The target was a DUF2158 domain-containing protein, possibly one domain of a longer chain, and the binder was a nanobody of 118 residues. All structures and outcomes below were computed, not measured, so every statement about binding is a prediction from a model. Residues are numbered sequentially along each chain, not by an antibody scheme.

Target sequence: MTDTTTDTIPATTFSPGDVVMVKSGGPAMTVTAIIADLATLVWFAEEEEVFRIEELPSVALIAVDFDEDDDDAEEPEAEEPEDD

The site on the target was mostly β-strand. T30 to I35, T40 and V42 gave it a largely apolar face with some threonine hydroxyls, F51 and I53 added hydrophobic bulk, and E54 and E55 formed an acidic edge. P16 and G17 lay beside it.

Starting nanobody sequence: QVKLEESGGGLVQAGGSLRLSCAASGSTFSIRFIGWFRQAPGKEREFVADIDVYTDEPYYADSVKGRFTIYRDNYKNTVYLQMNSLKPEDTAVYYCNAMNLEEKIIYWGQGTQVTVSS

This is the structural model for those sequences.
Amino acid sequence: MTDTTTDTIPATTFSPGDVVMVKSGGPAMTVTAIIADLATLVWFAEEEEVFRIEELPSVALIAVDFDEDDDDAEEPEAEEPEDD
Amino acid sequence: QVKLEESGGGLVQAGGSLRLSCAASGSTFSIRFIGWFRQAPGKEREFVADIDVYTDEPYYADSVKGRFTIYRDNYKNTVYLQMNSLKPEDTAVYYCNAMNLEEKIIYWGQGTQVTVSS
Repeated sequence: MTDTTTDTIPATTFSPGDVVMVKSGGPAMTVTAIIADLATLVWFAEEEEVFRIEELPSVALIAVDFDEDDDDAEEPEAEEPEDD
Repeated sequence: QVKLEESGGGLVQAGGSLRLSCAASGSTFSIRFIGWFRQAPGKEREFVADIDVYTDEPYYADSVKGRFTIYRDNYKNTVYLQMNSLKPEDTAVYYCNAMNLEEKIIYWGQGTQVTVSS
């Protein structure tokens, strides 16, 4: 339970299964192993439609918190179905 | 070139167990990790577990820790995933994978369906 979770409190060491991205940008990637300070990462390269792997130092990564709590996200306000 | 062949999927009731197998063949000398991802309908493929074939160190996603155990048979290039205390949320196609870190190549199996009914 971390309140200002996804934005301000950097995670400690990442864990396998975490979704991360490079601090300077790029795709979301999944951590599959961490050995010393080097994370093994798997990601789907959408433009090429294949899975890729990388190894990057953990210090270059930041956690990505996808909206698991985003329950009513698709509630657009413009759903006033107007029929006249 | 590496080929992966999965087996062991099926239908099981919640609370039950299954054991998946993944047999690797071909040019497996350079493979560092063998493991499993899974993909439920409408979701992205997610990490489950893998094992470092150099050290036998396993790695698990938090959602499966304590319930799943990955291990391998040192006499055969086969990796097993023992899945206990299964929940409906574990329902997915489970894909074996093998990673060559030097060439940055990941190989995938064909997938085996695991269905956990309540």

In the starting model, binder F33 (CDR1) lay against target A33, and Y59 (CDR2) against P16 and A33. In CDR3, M99 and I106 covered the hydrophobic strands, L101 met E55, and K104 paired its charge with E54. Framework residues F37, R45, F47 and W108 completed the contact, while binder D62 sat near the like-charged D18 of the target. Each design below changed the template, meaning the best design so far.

The first design was D52F/Y59W/K104V. D52 only grazed target I35, Y59 rested on P16 and A33, and K104 contacted I53 and E54, with a salt bridge to the latter. Predicted binding after these swaps was greatly reduced, tentatively, and the template stayed as it was. The model gave no reliable placement, so new contacts could not be read. Losing the positive charge beside E54 may have contributed.

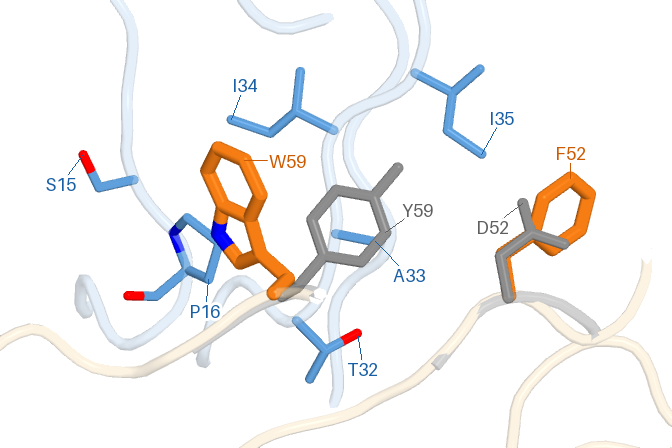
D52F and Y59W, laid onto the earlier design's pose near target P16, A33 and I35, with old side chains gray, new ones orange and target residues blue. Only one of the repeated predictions is pictured each time, with dashes for its possible hydrogen bonds; the text follows the consensus of the predictions, so the two can differ.

Next came M99L/N100D/E102P, all in CDR3. M99 covered target T32, V42 and I53, N100 brushed I53, and E102 had no lasting contact. Scored against the target, the variant showed a large predicted loss in affinity, and the template was kept. Its pose was too uncertain to interpret. Proline's rigidity at 102 may have disturbed the loop, though no contact shows this.

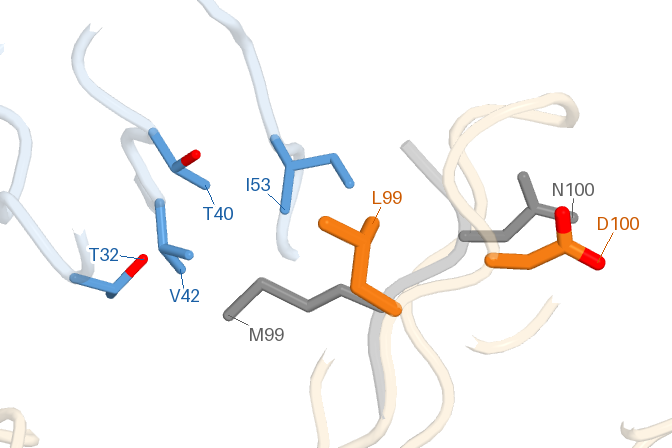
M99L and N100D, laid onto the earlier design's pose near target T32, V42 and I53.

F33Y/M99F/I105L followed. F33 lay against target A33, M99 spanned T32, V42 and I53, and I105 touched I53 lightly. Predicted binding under these swaps was severely impaired, so the template did not change. Again no dependable pose emerged. The hydroxyl that tyrosine adds at 33 may have suited this apolar spot poorly.

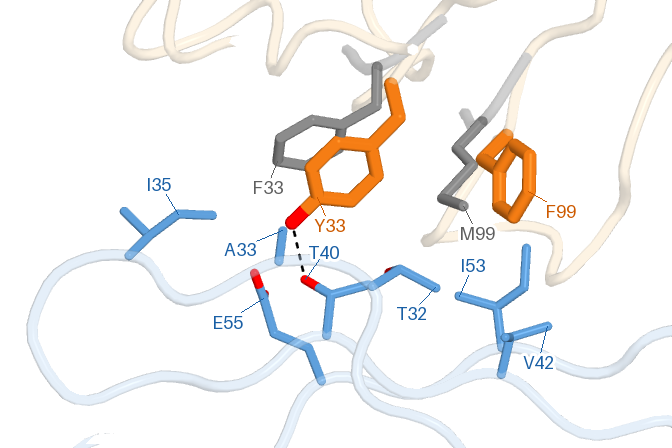
F33Y and M99F near target A33, T40, V42 and I53.

In S30L/I34M/D50S, neither S30 nor I34 had a steady contact with the target, and D50 made only slight contact with T32. The mutant was predicted to bind the target more avidly than the template, and it became the new template. S50 now hydrogen-bonded to the backbone of T32, and the unchanged F33 also reached T40. Replacing a charged side chain with a small neutral hydroxyl plausibly helped, but the three swaps were not separated.

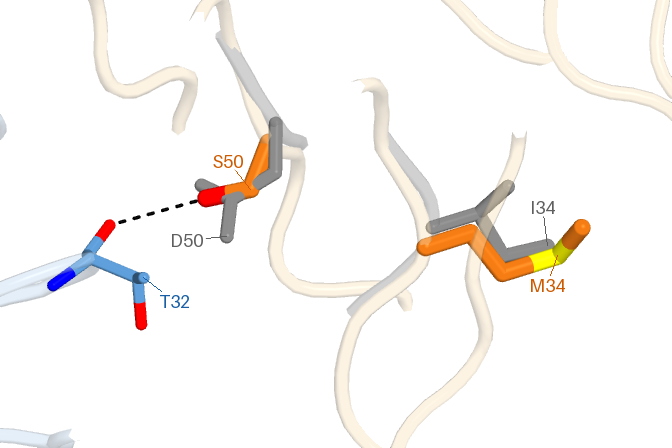
I34M and D50S, with target T32 drawn.

The design F33R/Y59F/L101N changed three contact residues. F33 covered target A33 and T40, Y59 lay on P16 and A33, and L101 met E55. Predicted binding after the swaps was greatly reduced, tentatively, and the template was retained. The variant could not be placed with confidence. A charged arginine where F33 had faced largely apolar surface is one likely cause.

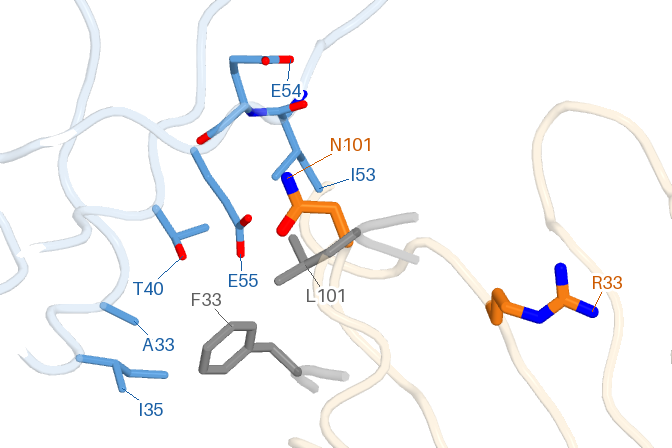
F33R and L101N near target A33, T40 and E55.

F33H/D52A/L101F again altered F33, on target A33 and T40, and L101, on E55. It also altered D52, which skimmed I35. Scored against the target, the variant showed a predicted loss in affinity, and the template stood. H33 kept only marginal contacts, although F101 spread over T40, I53 and E55 and the unchanged R32 formed a salt bridge with E55. Histidine's greater polarity may have weakened the contact at 33.

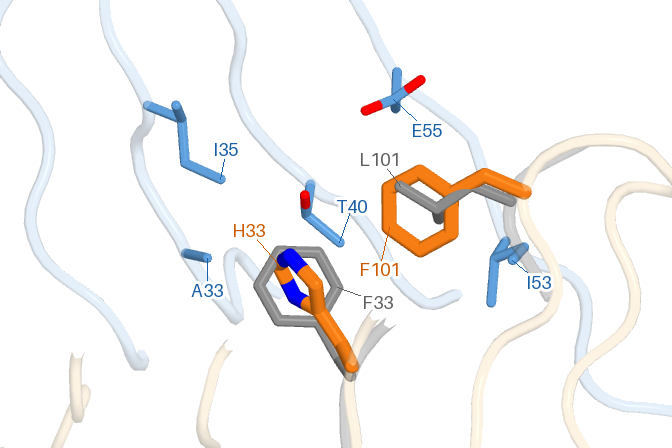
F33H and L101F near target A33, I35, T40 and E55.

In Y54E/N100D/I106V, Y54 had no steady contact, N100 met target I53 only marginally, and I106 filled space against V42, F51 and I53. Predicted binding under these swaps was impaired, and the template was unchanged. V106 kept I53 but lost V42 and F51, while the unchanged L101 gained I53. Valine's smaller side chain probably explains the lost contacts.

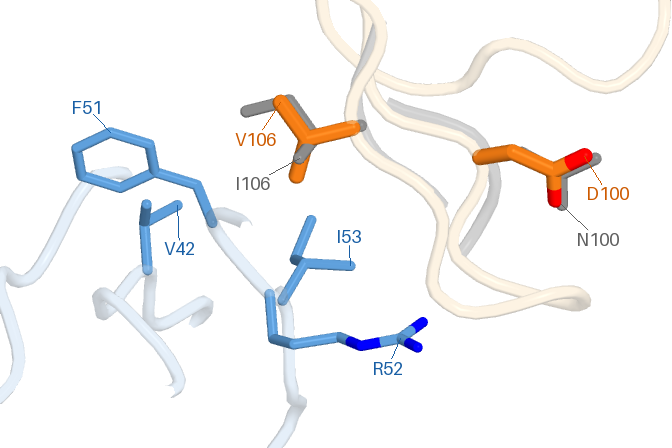
N100D and I106V near target V42, F51 and I53.

R32L/D52E/L101M touched the edges of the site. R32 and D52 each had only a light contact with target I35, and L101 sat against E55. The mutant was predicted to bind the target about as well as the template, which was therefore kept. L32 lost its light contact and E52 kept one. M101 moved to T40 and I53, while F33 lost T40. Exchanging one hydrophobic side chain for another at 101 may have helped keep the balance.

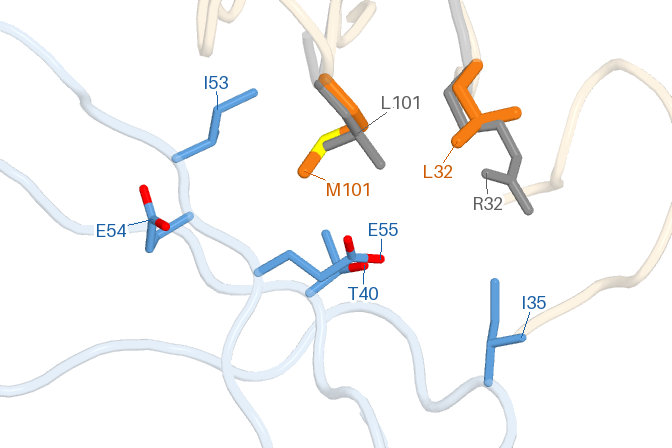
R32L and L101M near target I35, T40, I53 and E55.

In F33M/S50L/N100G, F33 covered target A33 and T40, S50 hydrogen-bonded to the T32 backbone, and N100 had a slight contact with I53. Predicted binding after the swaps was greatly reduced, tentatively, leaving the template in place. No trustworthy pose was found. Leucine's side chain cannot form the hydrogen bond that S50 made, which may account for part of the drop.

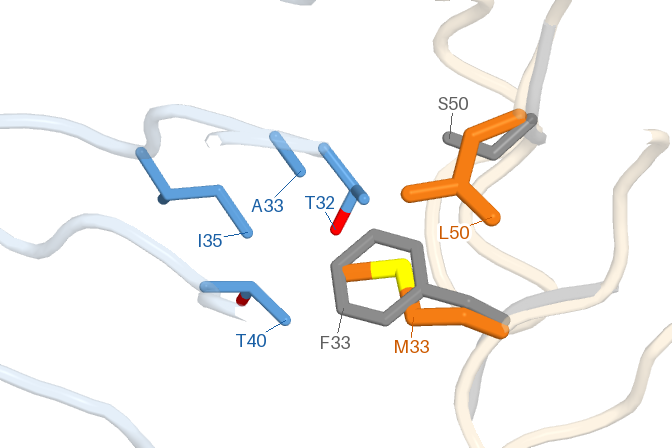
F33M and S50L, laid onto the earlier design's pose near target T32, A33 and T40.

The design Y59F/L101I/K104R revisited three contact positions. Y59 lay on target P16 and A33, L101 on E55, and K104 on I53 and E54, with its salt bridge to E54. Scored against the target, the variant showed a predicted gain in affinity and became the new template. F59 extended its contacts to I34 and I35, I101 kept E55, and R104 preserved both contacts and the salt bridge. Removing the tyrosine hydroxyl may have suited the apolar strand, though the swaps were made together.

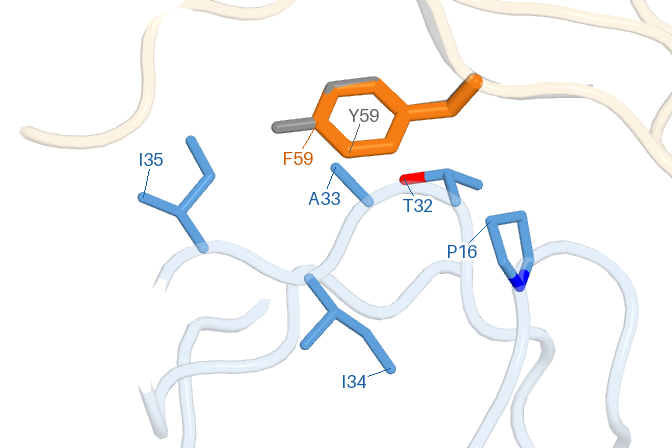
Y59F near target P16, A33, I34 and I35.

D56G/F59Y/I106V put tyrosine back at 59. D56 had no steady contact, F59 covered target P16, A33, I34 and I35, and I106 met V42, F51 and I53. Predicted binding under these swaps was severely impaired, and the template stayed. Y59 lost I34 and I35, and V106 lost V42. The added hydroxyl and the smaller valine fit those losses, but such modest changes do not explain so large a drop.

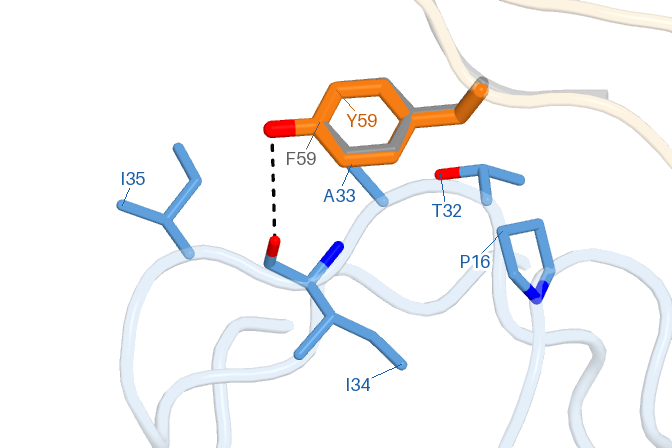
F59Y near target P16, A33, I34 and I35.

In S50N/F59Q/M99T, S50 hydrogen-bonded to the target's T32 backbone, F59 covered P16, A33, I34 and I35, and M99 spanned T32, V42 and I53. The mutant was predicted to bind the target less avidly than the template, which was kept. N50 held its hydrogen bond and also lay against T32. Q59 gained a hydrogen bond to the I34 backbone but lost its broader apolar contact, and T99 kept only I53. The smaller, more polar threonine probably covered less hydrophobic surface.

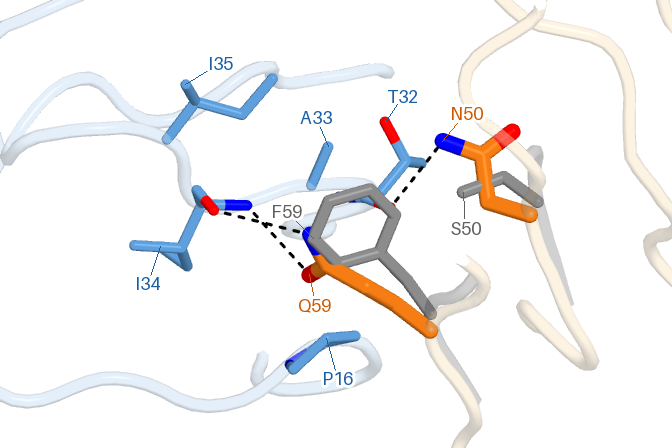
S50N and F59Q near target P16, T32, A33 and I34.

R32K/F33L/R104Y changed R32, which lightly touched target I35, F33, which covered A33, I35 and T40, and R104, which met I53 and bridged to E54. Predicted binding after the swaps was reduced, tentatively, and the template remained. K32 changed little, L33 lost I35, and Y104 kept both neighbors without the salt bridge. Tyrosine's lack of positive charge beside E54 is a plausible cause.

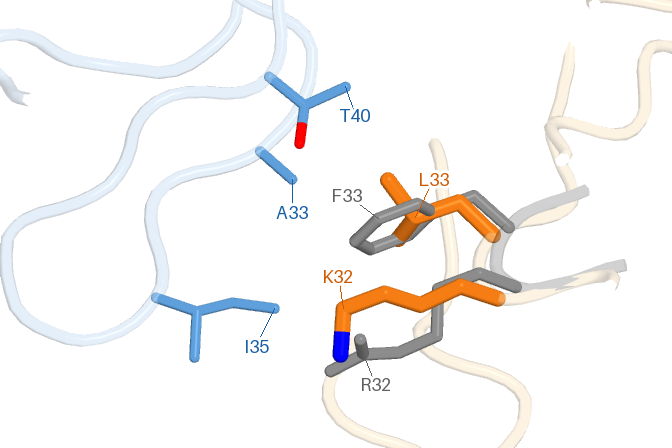
R32K and F33L near target A33, I35 and T40.

In F33M/F59Y/M99L, F33 covered target A33, I35 and T40, F59 covered P16, A33, I34 and I35, and M99 reached T32, V42 and I53. Scored against the target, the variant showed a large predicted loss in affinity, so the template held. M33 kept only A33, Y59 kept P16 and A33, and L99 kept I53. The loss of aromatic contact at 33 may have mattered, alongside the other two changes.

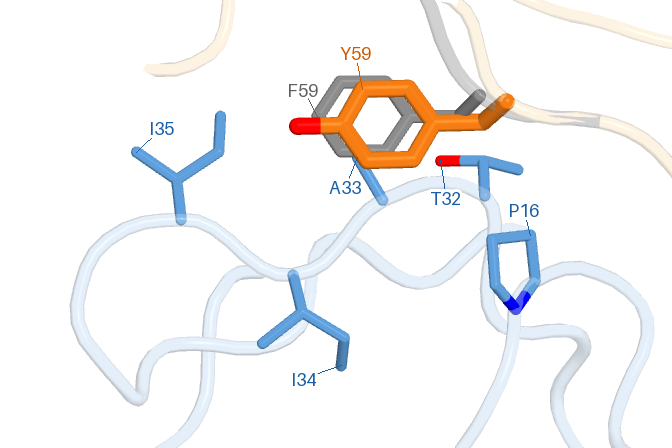
F59Y near target P16, A33, I34 and I35.

S50N/F59W/R104P altered S50, bonded to the target's T32 backbone, F59, on P16, A33, I34 and I35, and R104, on I53 and E54 with its salt bridge. Predicted binding under these swaps was impaired, and the template was not replaced. N50 and W59 kept the earlier contacts and added others, including a W59 hydrogen bond to the I34 backbone. P104 kept only I53. Proline has no charge to offer E54, which may have outweighed those gains.

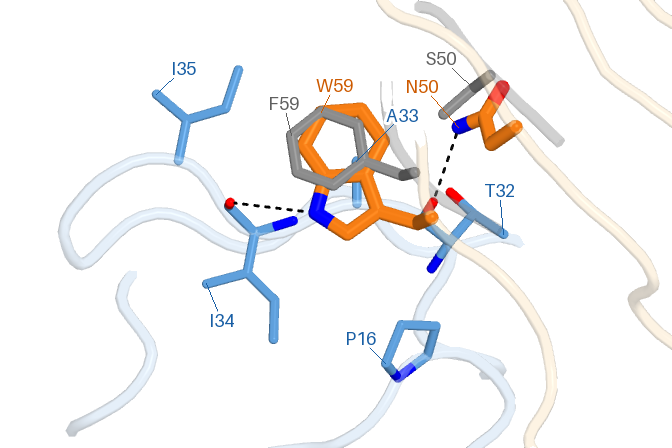
S50N and F59W near target P16, T32, A33 and I34.

In F33T/S50Q/R104Y, F33 covered target A33, I35 and T40, S50 hydrogen-bonded to the T32 backbone, and R104 bridged to E54 beside I53. The mutant was predicted to bind the target far less avidly than the template, which stayed. The model settled on no clear pose. Threonine's small, polar side chain at 33 is one possible weakness.

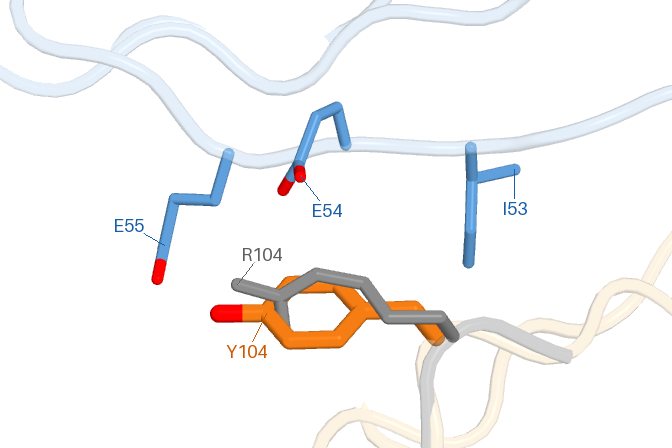
R104Y, laid onto the earlier design's pose near target I53, E54 and E55.

F33Q/I101T/I105A changed F33, on target A33, I35 and T40, I101, on E55, and I105, at the margin of I53. Predicted binding after the swaps was reduced, tentatively, and the template was kept. Q33 hydrogen-bonded to T32 but lost the hydrophobic contacts. T101 and A105 kept theirs, and the unchanged D52 moved against I35. Polar glutamine was probably a poor substitute for phenylalanine.

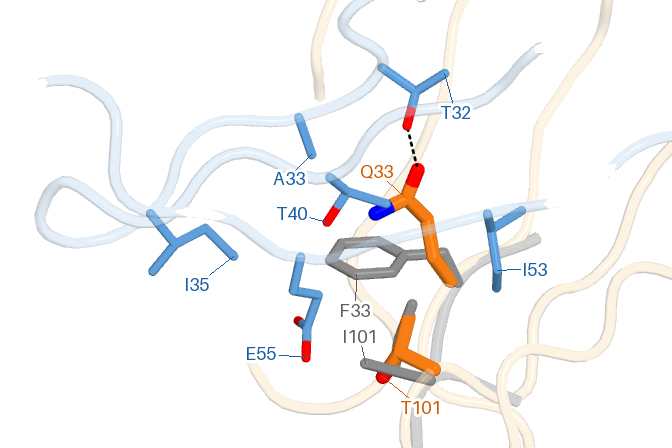
F33Q and I101T near target T32, A33, I35 and E55.

In R32K/R104P/I106F, R32 lightly touched target I35, R104 met I53 and bridged to E54, and I106 covered V42, F51 and I53. Scored against the target, the variant showed a large predicted loss in affinity, and the template was unchanged. Its placement was unreliable. Loss of the charge at 104 and extra bulk at 106 are both possible causes.

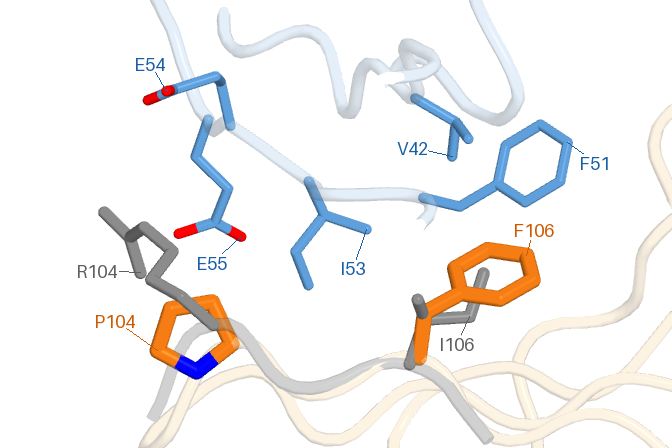
R104P and I106F near target V42, F51, I53 and E54.

F33T/D52Y/R104Y changed F33, on target A33, I35 and T40, D52, at the margin of I35, and R104, on I53 and E54 with its salt bridge. Predicted binding under these swaps was severely impaired, so the template stood. T33 had no steady contact, Y52 gained I35, and Y104 kept its neighbors but not the salt bridge. Small, polar threonine probably left the apolar surface near 33 uncovered.

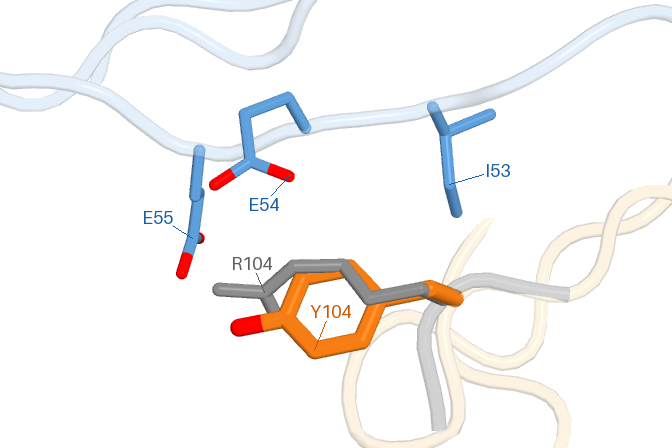
R104Y near target I53, E54 and E55.

The overall best was therefore the template set by Y59F/L101I/K104R. It differed from the starting nanobody by S30L/I34M/D50S/Y59F/L101I/K104R and was predicted to bind better, with moderate confidence in its modeled interface.

Final nanobody sequence: QVKLEESGGGLVQAGGSLRLSCAASGSTFLIRFMGWFRQAPGKEREFVASIDVYTDEPFYADSVKGRFTIYRDNYKNTVYLQMNSLKPEDTAVYYCNAMNIEERIIYWGQGTQVTVSS

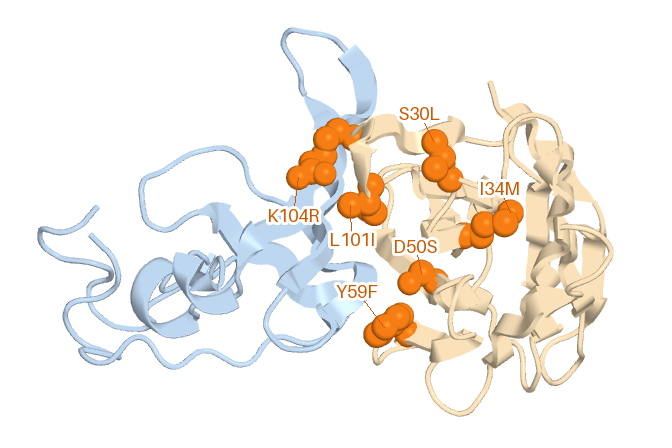
The whole final complex, with the target pale blue, the binder pale orange and the side chains that differ from the start shown as orange spheres.

For this target, the predictions favor an apolar binder center with a positive charge at its acidic edge. Position 33 favors phenylalanine: tyrosine, histidine, arginine, glutamine, threonine, methionine and leucine all appeared in weaker designs, though always with other swaps. Position 59 favors phenylalanine over P16 and the A33 to I35 strand. Tyrosine, tryptophan and glutamine fared worse against the final template, again in company.

At 104, a positive side chain facing E54 is favored. Arginine was carried forward, while valine, tyrosine and proline appeared only in weaker designs. Position 50 favors a small side chain that can hydrogen-bond to the T32 backbone. Serine was kept. Asparagine kept that bond, yet both designs containing it fell short for reasons not isolated.

Methionine at 99 and isoleucine at 106 are the favored hydrophobic side chains over V42 and I53. Position 101 looked more tolerant, accepting leucine, methionine or isoleucine, and positions 32 and 52 tolerated at least one combined change. The framework contacts F37, R45, F47 and W108 were never varied, so their importance remains untested. The predictions advise against polar or charged side chains at 33, loss of positive charge at 104, and trimming at 106.